# Side-chain substitutions in a minibinder against glucokinase

A binder at this site on glucokinase from the Bacteroidota/Chlorobiota group has to cover a chemically mixed, mostly helical surface. Aromatic rings and leucines lie among arginine, lysine and amide side chains, so the problem is to bury nonpolar surface without stranding polar groups away from water or a partner. All structures and binding outcomes here are predictions, with no measurements behind them.

Target sequence: MRSSDSHIVIGVDLGGTSVKAGLVSPSGEILYQNKFPSYAEKSPNEVIRQIHMAVQDALKHANGAKVGGVGIGAPGVVDDQGVVKAPPNFVDWDEVPLKGELTKLFSGLPVGIENDANAAAIAESKFGAGKEFPNFLFVIWGTGVGGGIILDHKIFRGPTGGAGEIGHICVDHQGPACNCGSRGCVEAYVGQRYLSMRTAERLKANPESKIWRLVGGDAAKIEPYFISQAAHDGDPVARAILLEAGELLGTALAGVMNVMDLRVSIIGGGLSAAGDFVITAVQDSIVRHVLKPLRKEIRVLPAQLGNNAGILGAAGLVL

Starting binder: GVDDVDFDGLSDAEALRVARNFYSDAARDYPRAIFDGDADDEELAALKRNYDEMDRILTAVEAR

Predicted complex (target, then binder):
């Protein structure tokens, strides 16, 4: 399928709520994109049907142009055979040979599958903030904390495809339970779901917080975007919550940097957009926790591609 | 919409309830659009203007 003709490809971002497919040029321009329900709450076969429909819709919009392949970014662990294992929030999904199933459906098109956070790291490496850095640690600070490791411009998958799970680094062995089954994962402190829950508890002692006004006095309504907005509006409680989250994330990232000899981290996701002070907090924390020779070389950058990273990274698998 | 409301003609309790309802919608819509990253610059600017105006109105009503 490799051609000097520079074919367009399809990138698919599979999420727990939606599936998005896009037509992507070799330069990383999204020429068309769609969005359909994923039906993750139903069954793997329903999800596969939704991916098929999203790809067929994108093919109709190719207007006769050659399409060189289909890449998919999927949640969960993706092994070397394209088997997707235990994606969070996907009902009845233990191990699904997704690459094999989609290859049958898209006869004649190469199919690539990668973990969604790894795909986003690939996108930033090829088209975004990571273009100038052959080696970096990617973080997606979303519902959970996802990661990817780029070494020499290539995604590091580990022996079984499971590398990059920085959200499950233990920062306190006696810390809170994590949905992964472990305890004290950095995700259990700073993942958006956990952060909302911990904020609700903290606000009991902080009636002056501007978060209360944003949620109409109802702590059950706390969402990460309210915390971010309150901090932007000058609320010292919301600011402290985000600074503490950045410190914990930085502590976990410093461990990876010490082990892997990495200097650069690229951070995406909604909480990183709360303001430059969050990025600075992460960087300052890393500097405090890495080996002394590394400290002056540490760089933490915001991700550049935003919500497009999933489609672009998936496309990057087959470009 | 909010432009149709005569806040000076409402009791303090009624004015507060009405202003809070308008604020609640704006306080959801604008920060969520920033956080989700799907809105273009024109959409974000419109949401921000509305959020700022509803906040100003609620603040004025709270001061009564």
């Amino acid at each position: 399928m490799r051609s000097s003709d520079s074919h367009i490809v399809i990138g698919v971002d599979l999420g727990g709520t939606s599936v998005k497919a896009g037509l992507v040029s070799p330069s990383g321009e999204i020429l068309y994109q769609n969005k359909f329900p994923s039906y993750a709450e139903k069954s793997p076969n329903e999800v596969i049907r939704q991916i098929h429909m999203a790809v067929q819709d994108a093919l109709k919009h190719a207007n006769g142009a050659k399409v060189g392949g289909v890449g998919i970014g999927a949640p969960g662990v993706v092994d070397d055979q394209g088997v997707v294992k235990a994606p969070p929030n996907f009902v009845d999904w233990d191990e699904v040979p997704l690459k094999g199933e989609l290859t049958k459906l898209f006869s004649g098109l190469p199919v690539g599958i990668e973990n969604d956070a790894n795909a986003a790291a690939i996108a930033e490496s090829k088209f975004g903030a990571g273009k100038e850095f052959p080696n970096f640690l990617f973080v997606i600070w979303g519902t959970g904390v996802g990661g990817g490791i780029i070494l020499d411009h290539k995604i590091f998958r580990g022996p079984t495809g499971g590398a990059g799970e920085i959200g499950h680094i233990c920062v306190d062995h006696q810390g809170p339970a994590c949905n992964c089954g472990s305890r004290g994962c950095v995700e259990a402190y700073v993942g958006q779901r956990y952060l909302s829950m911990r904020t609700a508890e903290r606000l009991k002692a902080n009636p002056e917080s501007k978060i209360w006004r944003l949620v109409g006095g109802d702590a059950a309504k706390i969402e990460p975007y309210f915390i971010s907005q309150a901090a932007h509006d000058g609320d010292p409680v919301a600011r402290a919550i985000l600074l503490e989250a950045g410190e914990l994330l930085g502590t976990a990232l410093a461990g990876v940097m010490n082990v892997m000899d990495l200097r650069v981290s690229i951070i995406g996701g909604g909480l990183s957009a709360a303001g430059d002070f969050v990025i600075t907090a992460v960087q300052d924390s890393i500097v405090r926790h890495v080996l002394k020779p590394l400290r002056k070389e540490i760089r933490v950058l915001p991700a550049q591609l935003g919500n497009n990273a999933g489609i672009l990274g998936a496309a990057g698998l087959v470009l | 919409g909010v432009d149709d409301v005569d806040f000076d003609g409402l009791s303090d309790a009624e004015a507060l309830r009405v202003a809070r309802n308008f604020y609640s919608d704006a306080a959801r819509d604008y920060p969520r659009a920033i956080f989700d990253g799907d809105a273009d610059d024109e959409e974000l600017a419109a949401l921000k203007r509305n959020y700022d105006e509803m906040d100003r109105i609620l603040t004025a009503v709270e001061a009564r």

The binder has 64 residues and meets the target through two helices and a loop. Below, two-digit positions belong to the binder and three-digit positions to the target. Each candidate is made from, and compared with, the parent, meaning the best design up to that point.

1. F35V/L58T alters both helices. In helix 1, F35 nestles among target residues Q192, P224, Y225, G270 and L271, while L58 in helix 2 rests against R213. Following these substitutions, the binder is predicted to bind much less tightly, and the starting design remains the parent. No reliable bound structure emerges. Valine is probably too short to fill the ring's space, although the loss of leucine may also count.

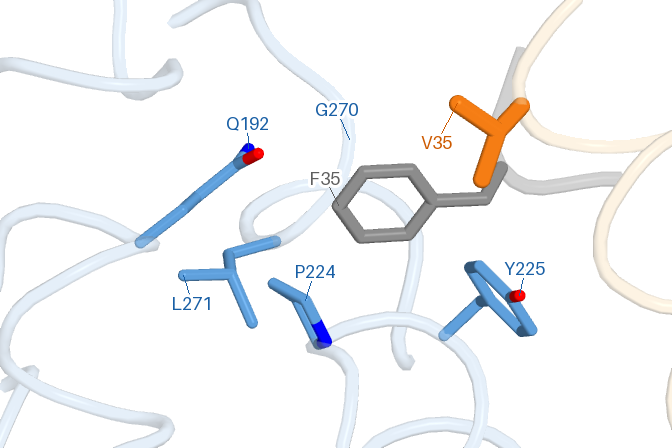
F35V overlaid on the parent's pose, with the old side chain gray, the new one orange, and target residues Q192, P224, Y225, G270 and L271 blue. The close-ups each come from a single predicted structure, whose polar contacts are dashed; the text follows the consensus of the predictions, so the two can differ.

2. F35M/Y51L/L58R changes the same two positions plus Y51 in helix 2, which lies against L214 and Q229 and hydrogen-bonds to D233. When these go into the binder, predicted affinity falls, and the parent stays. The new contacts are uncertain. Flexible methionine may replace a flat ring only in part, leucine cannot make the hydrogen bond, and R58 could repel R213.

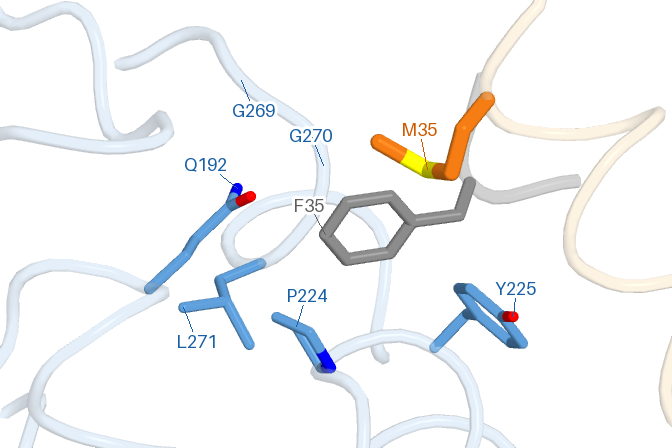
F35M overlaid on the parent's pose, among target residues Q192, P224, Y225, G270 and L271.

3. F35Y/D36T/Y51R adds a hydroxyl to the ring beside P224 and L271, replaces D36, which has a backbone hydrogen bond to N307, and removes the tyrosine at L214. The set would seem to leave predicted affinity far lower, and it is dropped. The binder cannot be placed with confidence. A buried hydroxyl at 35 or a charge at 51 could each be costly.

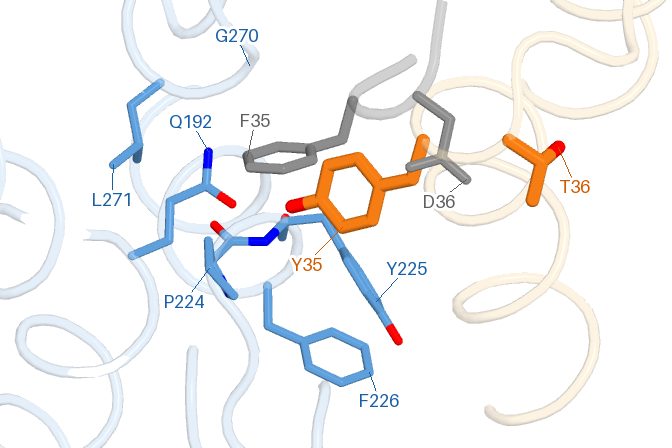
F35Y/D36T overlaid on the parent's pose, near target residues Q192, P224, Y225, F226 and L271.

4. A27Y/F35H enlarges a helix 1 alanine that only grazes L214 and F226, and exchanges the phenyl ring against P224 and Y225 for an imidazole. Modelled binding under this pair is severely impaired, so the parent is kept. There is no dependable pose to inspect. Tyrosine may crowd the interface, and histidine may be too small and polar for its surroundings.

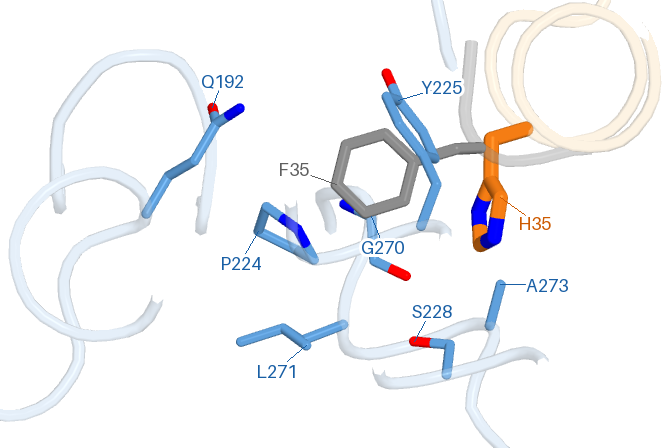
F35H with target residues Q192, P224, Y225, S228, G270 and L271.

5. Y30Q/F35K removes two helix 1 rings, one leaning on Q229 and the other seated by P224 and L271. Following the change, the binder is expected to hold the target far less tightly, and it is set aside. Its position on the target is unresolved. Lysine would plausibly pay heavily to shed water in this hollow, though the effect of Y30Q cannot be separated out.

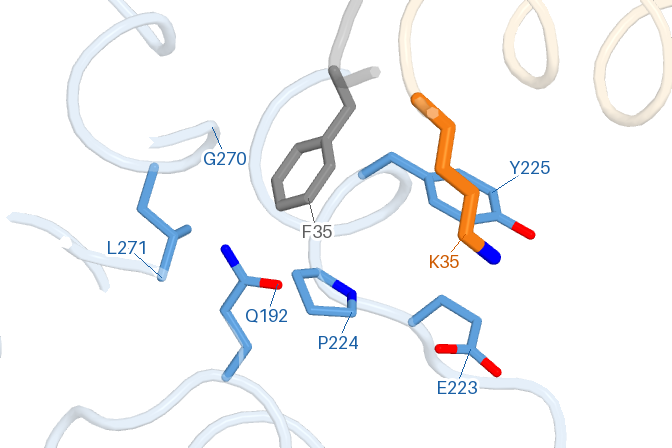
F35K overlaid on the parent's pose, beside target residues Q192, E223, P224, Y225 and L271.

6. Y23F/D36Y takes the hydroxyl off a helix 1 ring that touches R213 and L214, and puts a ring at the position whose backbone bonds to N307. With these in the binder, predicted affinity rises, and this candidate becomes the parent. F23 keeps both neighbours, while Y36 retains the backbone bond and adds contact with Y225. Elsewhere, A27 settles against L214 and F35 reaches S228, as Y30 slips away from Q229. Extra aromatic burial at Y225 is a likely contributor, but neither substitution is tested alone.

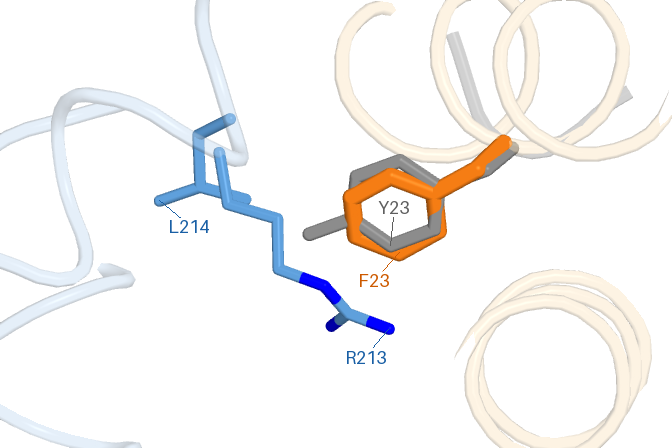
Y23F beside target residues R213 and L214.

7. R20K/D52H/T59D changes R20 in helix 1 and D52 in helix 2, neither in lasting contact with the target, along with T59, which hydrogen-bonds to R213. These would seem to leave computed affinity much lower, and the Y23F/D36Y parent stands. No trustworthy complex results, and the old contacts do not explain the loss, since aspartate might have been expected to suit a nearby arginine.

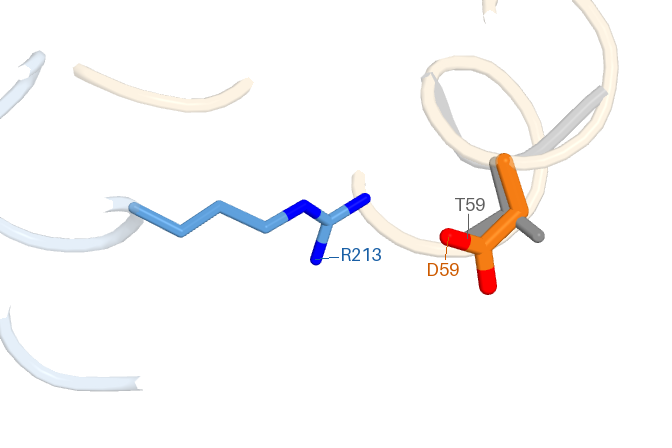
T59D overlaid on the parent's pose, next to target residue R213.

8. F35N/D55V replaces the ring in the hollow lined by P224, S228 and L271, and a helix 2 aspartate that holds R213 through a salt bridge and a backbone hydrogen bond. Predicted binding under these substitutions is greatly impaired, and neither is kept. The model finds no convincing placement. Asparagine offers little nonpolar surface and valine cannot pair with a charge, so both helices may lose their hold.

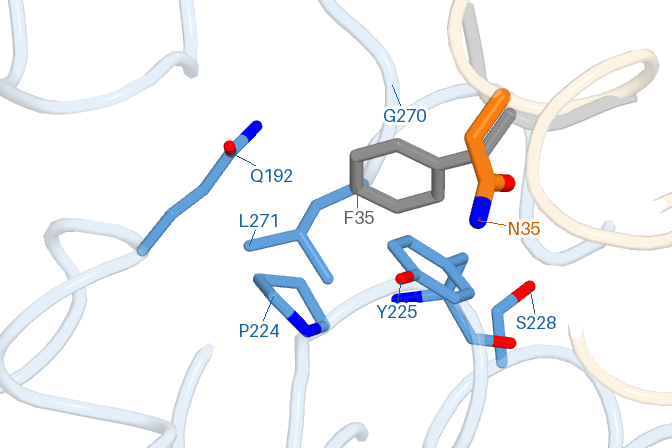
F35N overlaid on the parent's pose, among target residues Q192, P224, Y225, S228 and L271.

9. F35Y/Y51F adds a hydroxyl to the ring against G270 and L271 and removes one from Y51, which touches L214 and Q229 and bonds to D233. Following this exchange, the binder is predicted to bind far less tightly, leaving the parent in place. Its contacts cannot be assigned reliably. Both candidates with F35Y fare badly, which suggests that the hollow has no room or partner for a hydroxyl, though both also alter Y51.

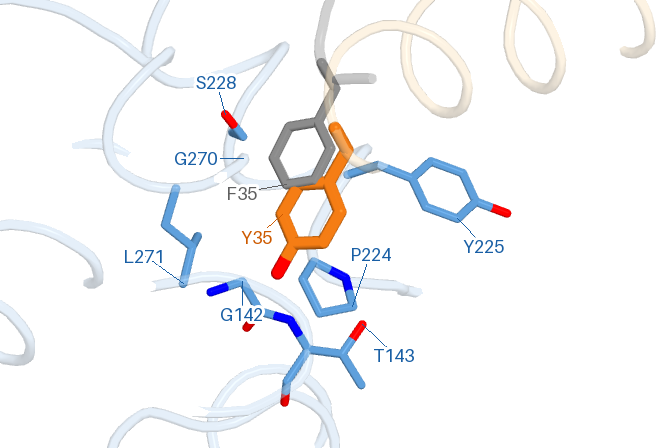
F35Y with target residues G142, T143, P224, Y225, S228, G270 and L271.

10. P31A/Y51F/L58F replaces a helix 1 proline lying on Y225 and Q229, the tyrosine bonded to D233, and the leucine against R213. When these enter the binder, modelled affinity falls, and the parent is retained. A31 and F58 keep their predecessors' partners, but F51 holds only L214. R20 gains G216 and Y30 regains Q229, while A27 loses L214 and F35 loses Q192. The missing bond to D233 and a small shift in seating may both contribute. Y51F still allows a defined complex here, which points toward F35Y as the larger problem in candidate 9.

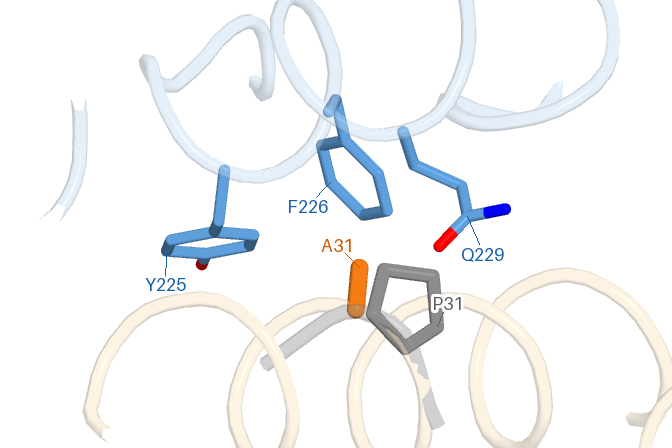
P31A against target residues Y225, F226 and Q229.

11. Y30L/F35H/Y51I changes a ring that now merely brushes Q229, the ring by P224 and L271, and the ring on L214 and Q229. The combination would seem to leave predicted affinity far lower, and it is discarded. No clear binding geometry appears. As in candidate 4, histidine may be a poor stand-in for phenylalanine, here compounded by the loss of both tyrosines.

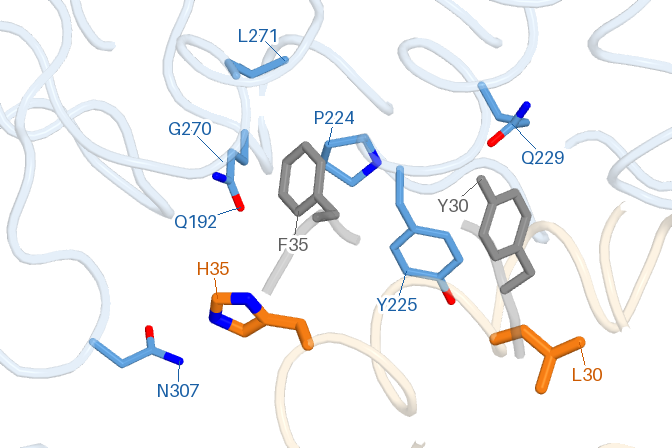
F35H/Y30L overlaid on the parent's pose, near target residues Q192, P224, Y225, Q229 and L271.

12. R28F/Y30L alters two helix 1 residues in only glancing contact, R28 with Y225 and F226, and Y30 with Q229. Computed binding under the pair is strongly impaired, and the parent carries on. The candidate has no settled pose, and such light contacts do not account for so large a loss.

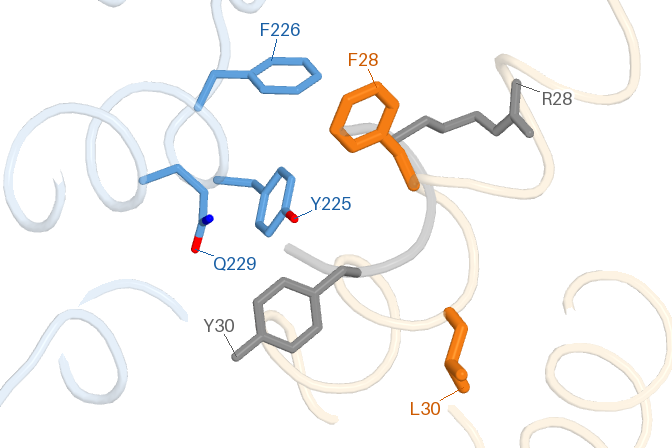
R28F/Y30L beside target residues Y225, F226 and Q229.

13. R20K/P31F/N50R replaces the proline on Y225 and Q229, together with R20 and the helix 2 residue N50, neither of which touches the target consistently. Following these substitutions, the binder is predicted to bind much more tightly, and it becomes the parent. F31 keeps Y225 and Q229 and extends to L214 and F226. K20 meets G216, while R50 makes no lasting contact. S24 now touches V215 and hydrogen-bonds to K221, and A27 moves from L214 to F226. In exchange, Y51 loses L214 and D55 loses its backbone bond to R213. The likeliest reading is that phenylalanine covers a nonpolar patch beyond the reach of proline or alanine, although the substitutions are not separated. R20K also appears in candidate 7, so it does not decide the outcome by itself.

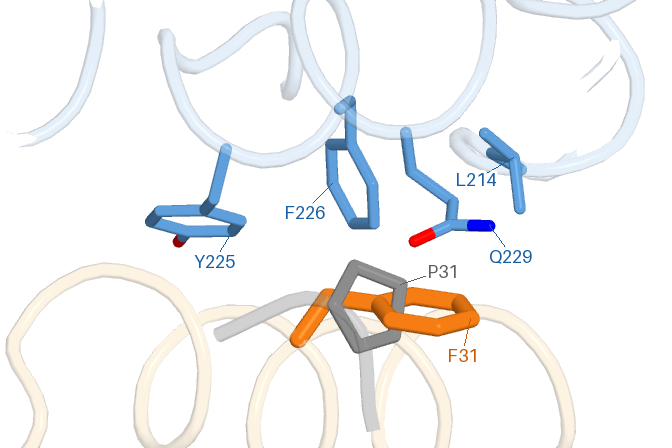
P31F among target residues L214, Y225, F226 and Q229.

14. K20Y/F23R/R28F runs along helix 1, where K20 touches G216, F23 lies against R213 and L214, and R28 now rests on Y225. With these in the binder, predicted affinity falls sharply, and candidate 13 remains the parent. The interface cannot be modelled reliably. R23 would bring a positive charge next to R213, and R28F recurs from candidate 12, so either could be at fault, as could K20Y.

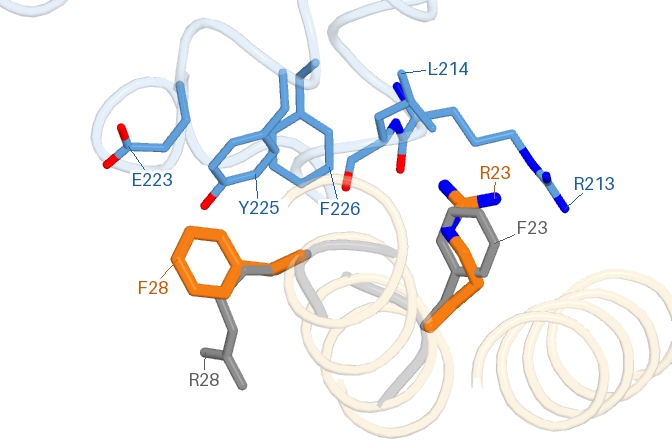
R28F/F23R overlaid on the parent's pose, near target residues R213, L214, E223, Y225 and F226.

15. F23W/R28L/R32I enlarges the ring at R213 and L214 and replaces two helix 1 arginines that lie against Y225. This would seem to leave modelled affinity much lower, and the parent is unchanged. No credible bound arrangement is found. Tryptophan may be too bulky, and the shorter aliphatic side chains cannot offer the cation–π attraction that arginine can have for a tyrosine ring.

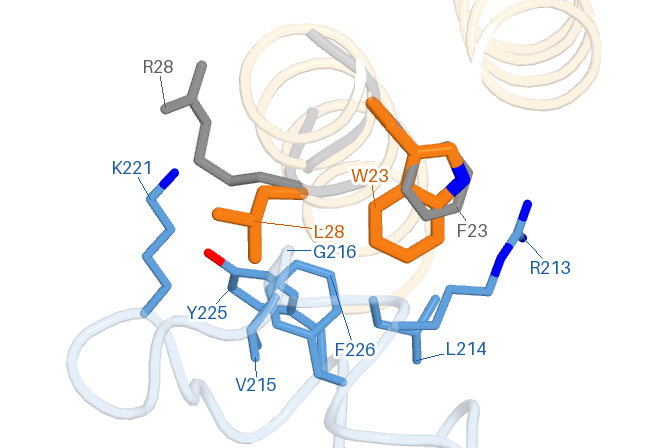
F23W/R28L overlaid on the parent's pose, with target residues R213, L214, V215, K221, Y225 and F226.

16. D38E/D55Q/L58I lengthens a loop aspartate that by now only skims N307, and changes two partners of R213, the salt-bridging D55 and the nonpolar L58. Predicted binding under these substitutions is impaired, and they are not carried forward. E38 still only skims N307, while Q55 and I58 scarcely reach R213. The hydrogen bonds from T59 to R213 and from S24 to K221 disappear, as does the contact between F35 and Q192. S24 bonds instead to the backbone of L214, and R28 gains F226. A looser hold on R213 probably outweighs those gains.

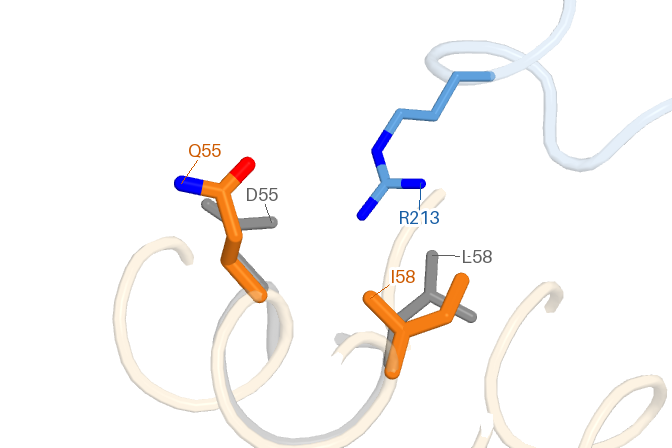
L58I/D55Q beside target residue R213.

The best design overall is candidate 13, which carries R20K/Y23F/P31F/D36Y/N50R. It is predicted to bind far better than the starting design, and its interface is modelled with confidence.

Final binder: GVDDVDFDGLSDAEALRVAKNFFSDAARDYFRAIFYGDADDEELAALKRRYDEMDRILTAVEAR

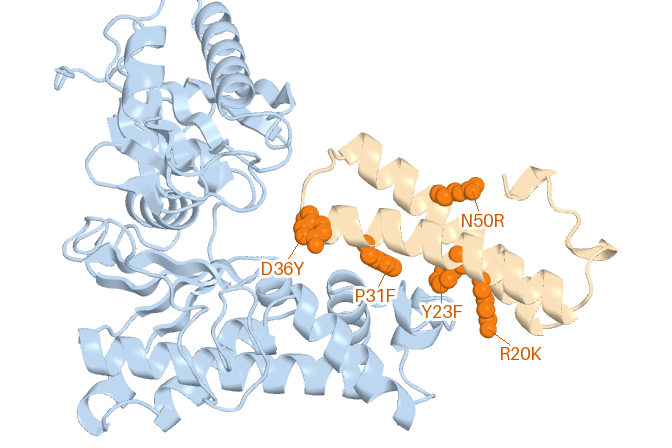
The final complex, with the target pale blue, the binder pale orange, and side chains that differ from the start as orange spheres.

Against this target, the predictions favor an aromatic face on helix 1. Because every candidate combines substitutions, the preferences at single positions are inferences. The best supported is phenylalanine at 35, in the hollow formed by Q192, P224, Y225, S228, G270 and L271. Phenylalanine also suits 31, where it spans L214, Y225, F226 and Q229, and 23, against R213 and L214. Tyrosine at 36 and arginines at 28 and 32 surround the target's Y225. Small residues fit between the rings, with S24 bonding to K221 and A27 touching F226, while the backbone at Y36 and G37 holds N307.

On helix 2, the predictions favor enclosing the target's R213 with acids at 55 and 62, a threonine hydroxyl at 59 and leucine at 58. They argue against smaller, more flexible, polar or hydroxyl-bearing replacements for F35, against arginine or tryptophan at 23, and against trading R28 for a hydrophobic residue. Every candidate that replaces Y51 also fares worse, although it is not among the final design's main contacts. Even conservative substitutions around R213 are best avoided when they remove a charge or change the shape that fits against it.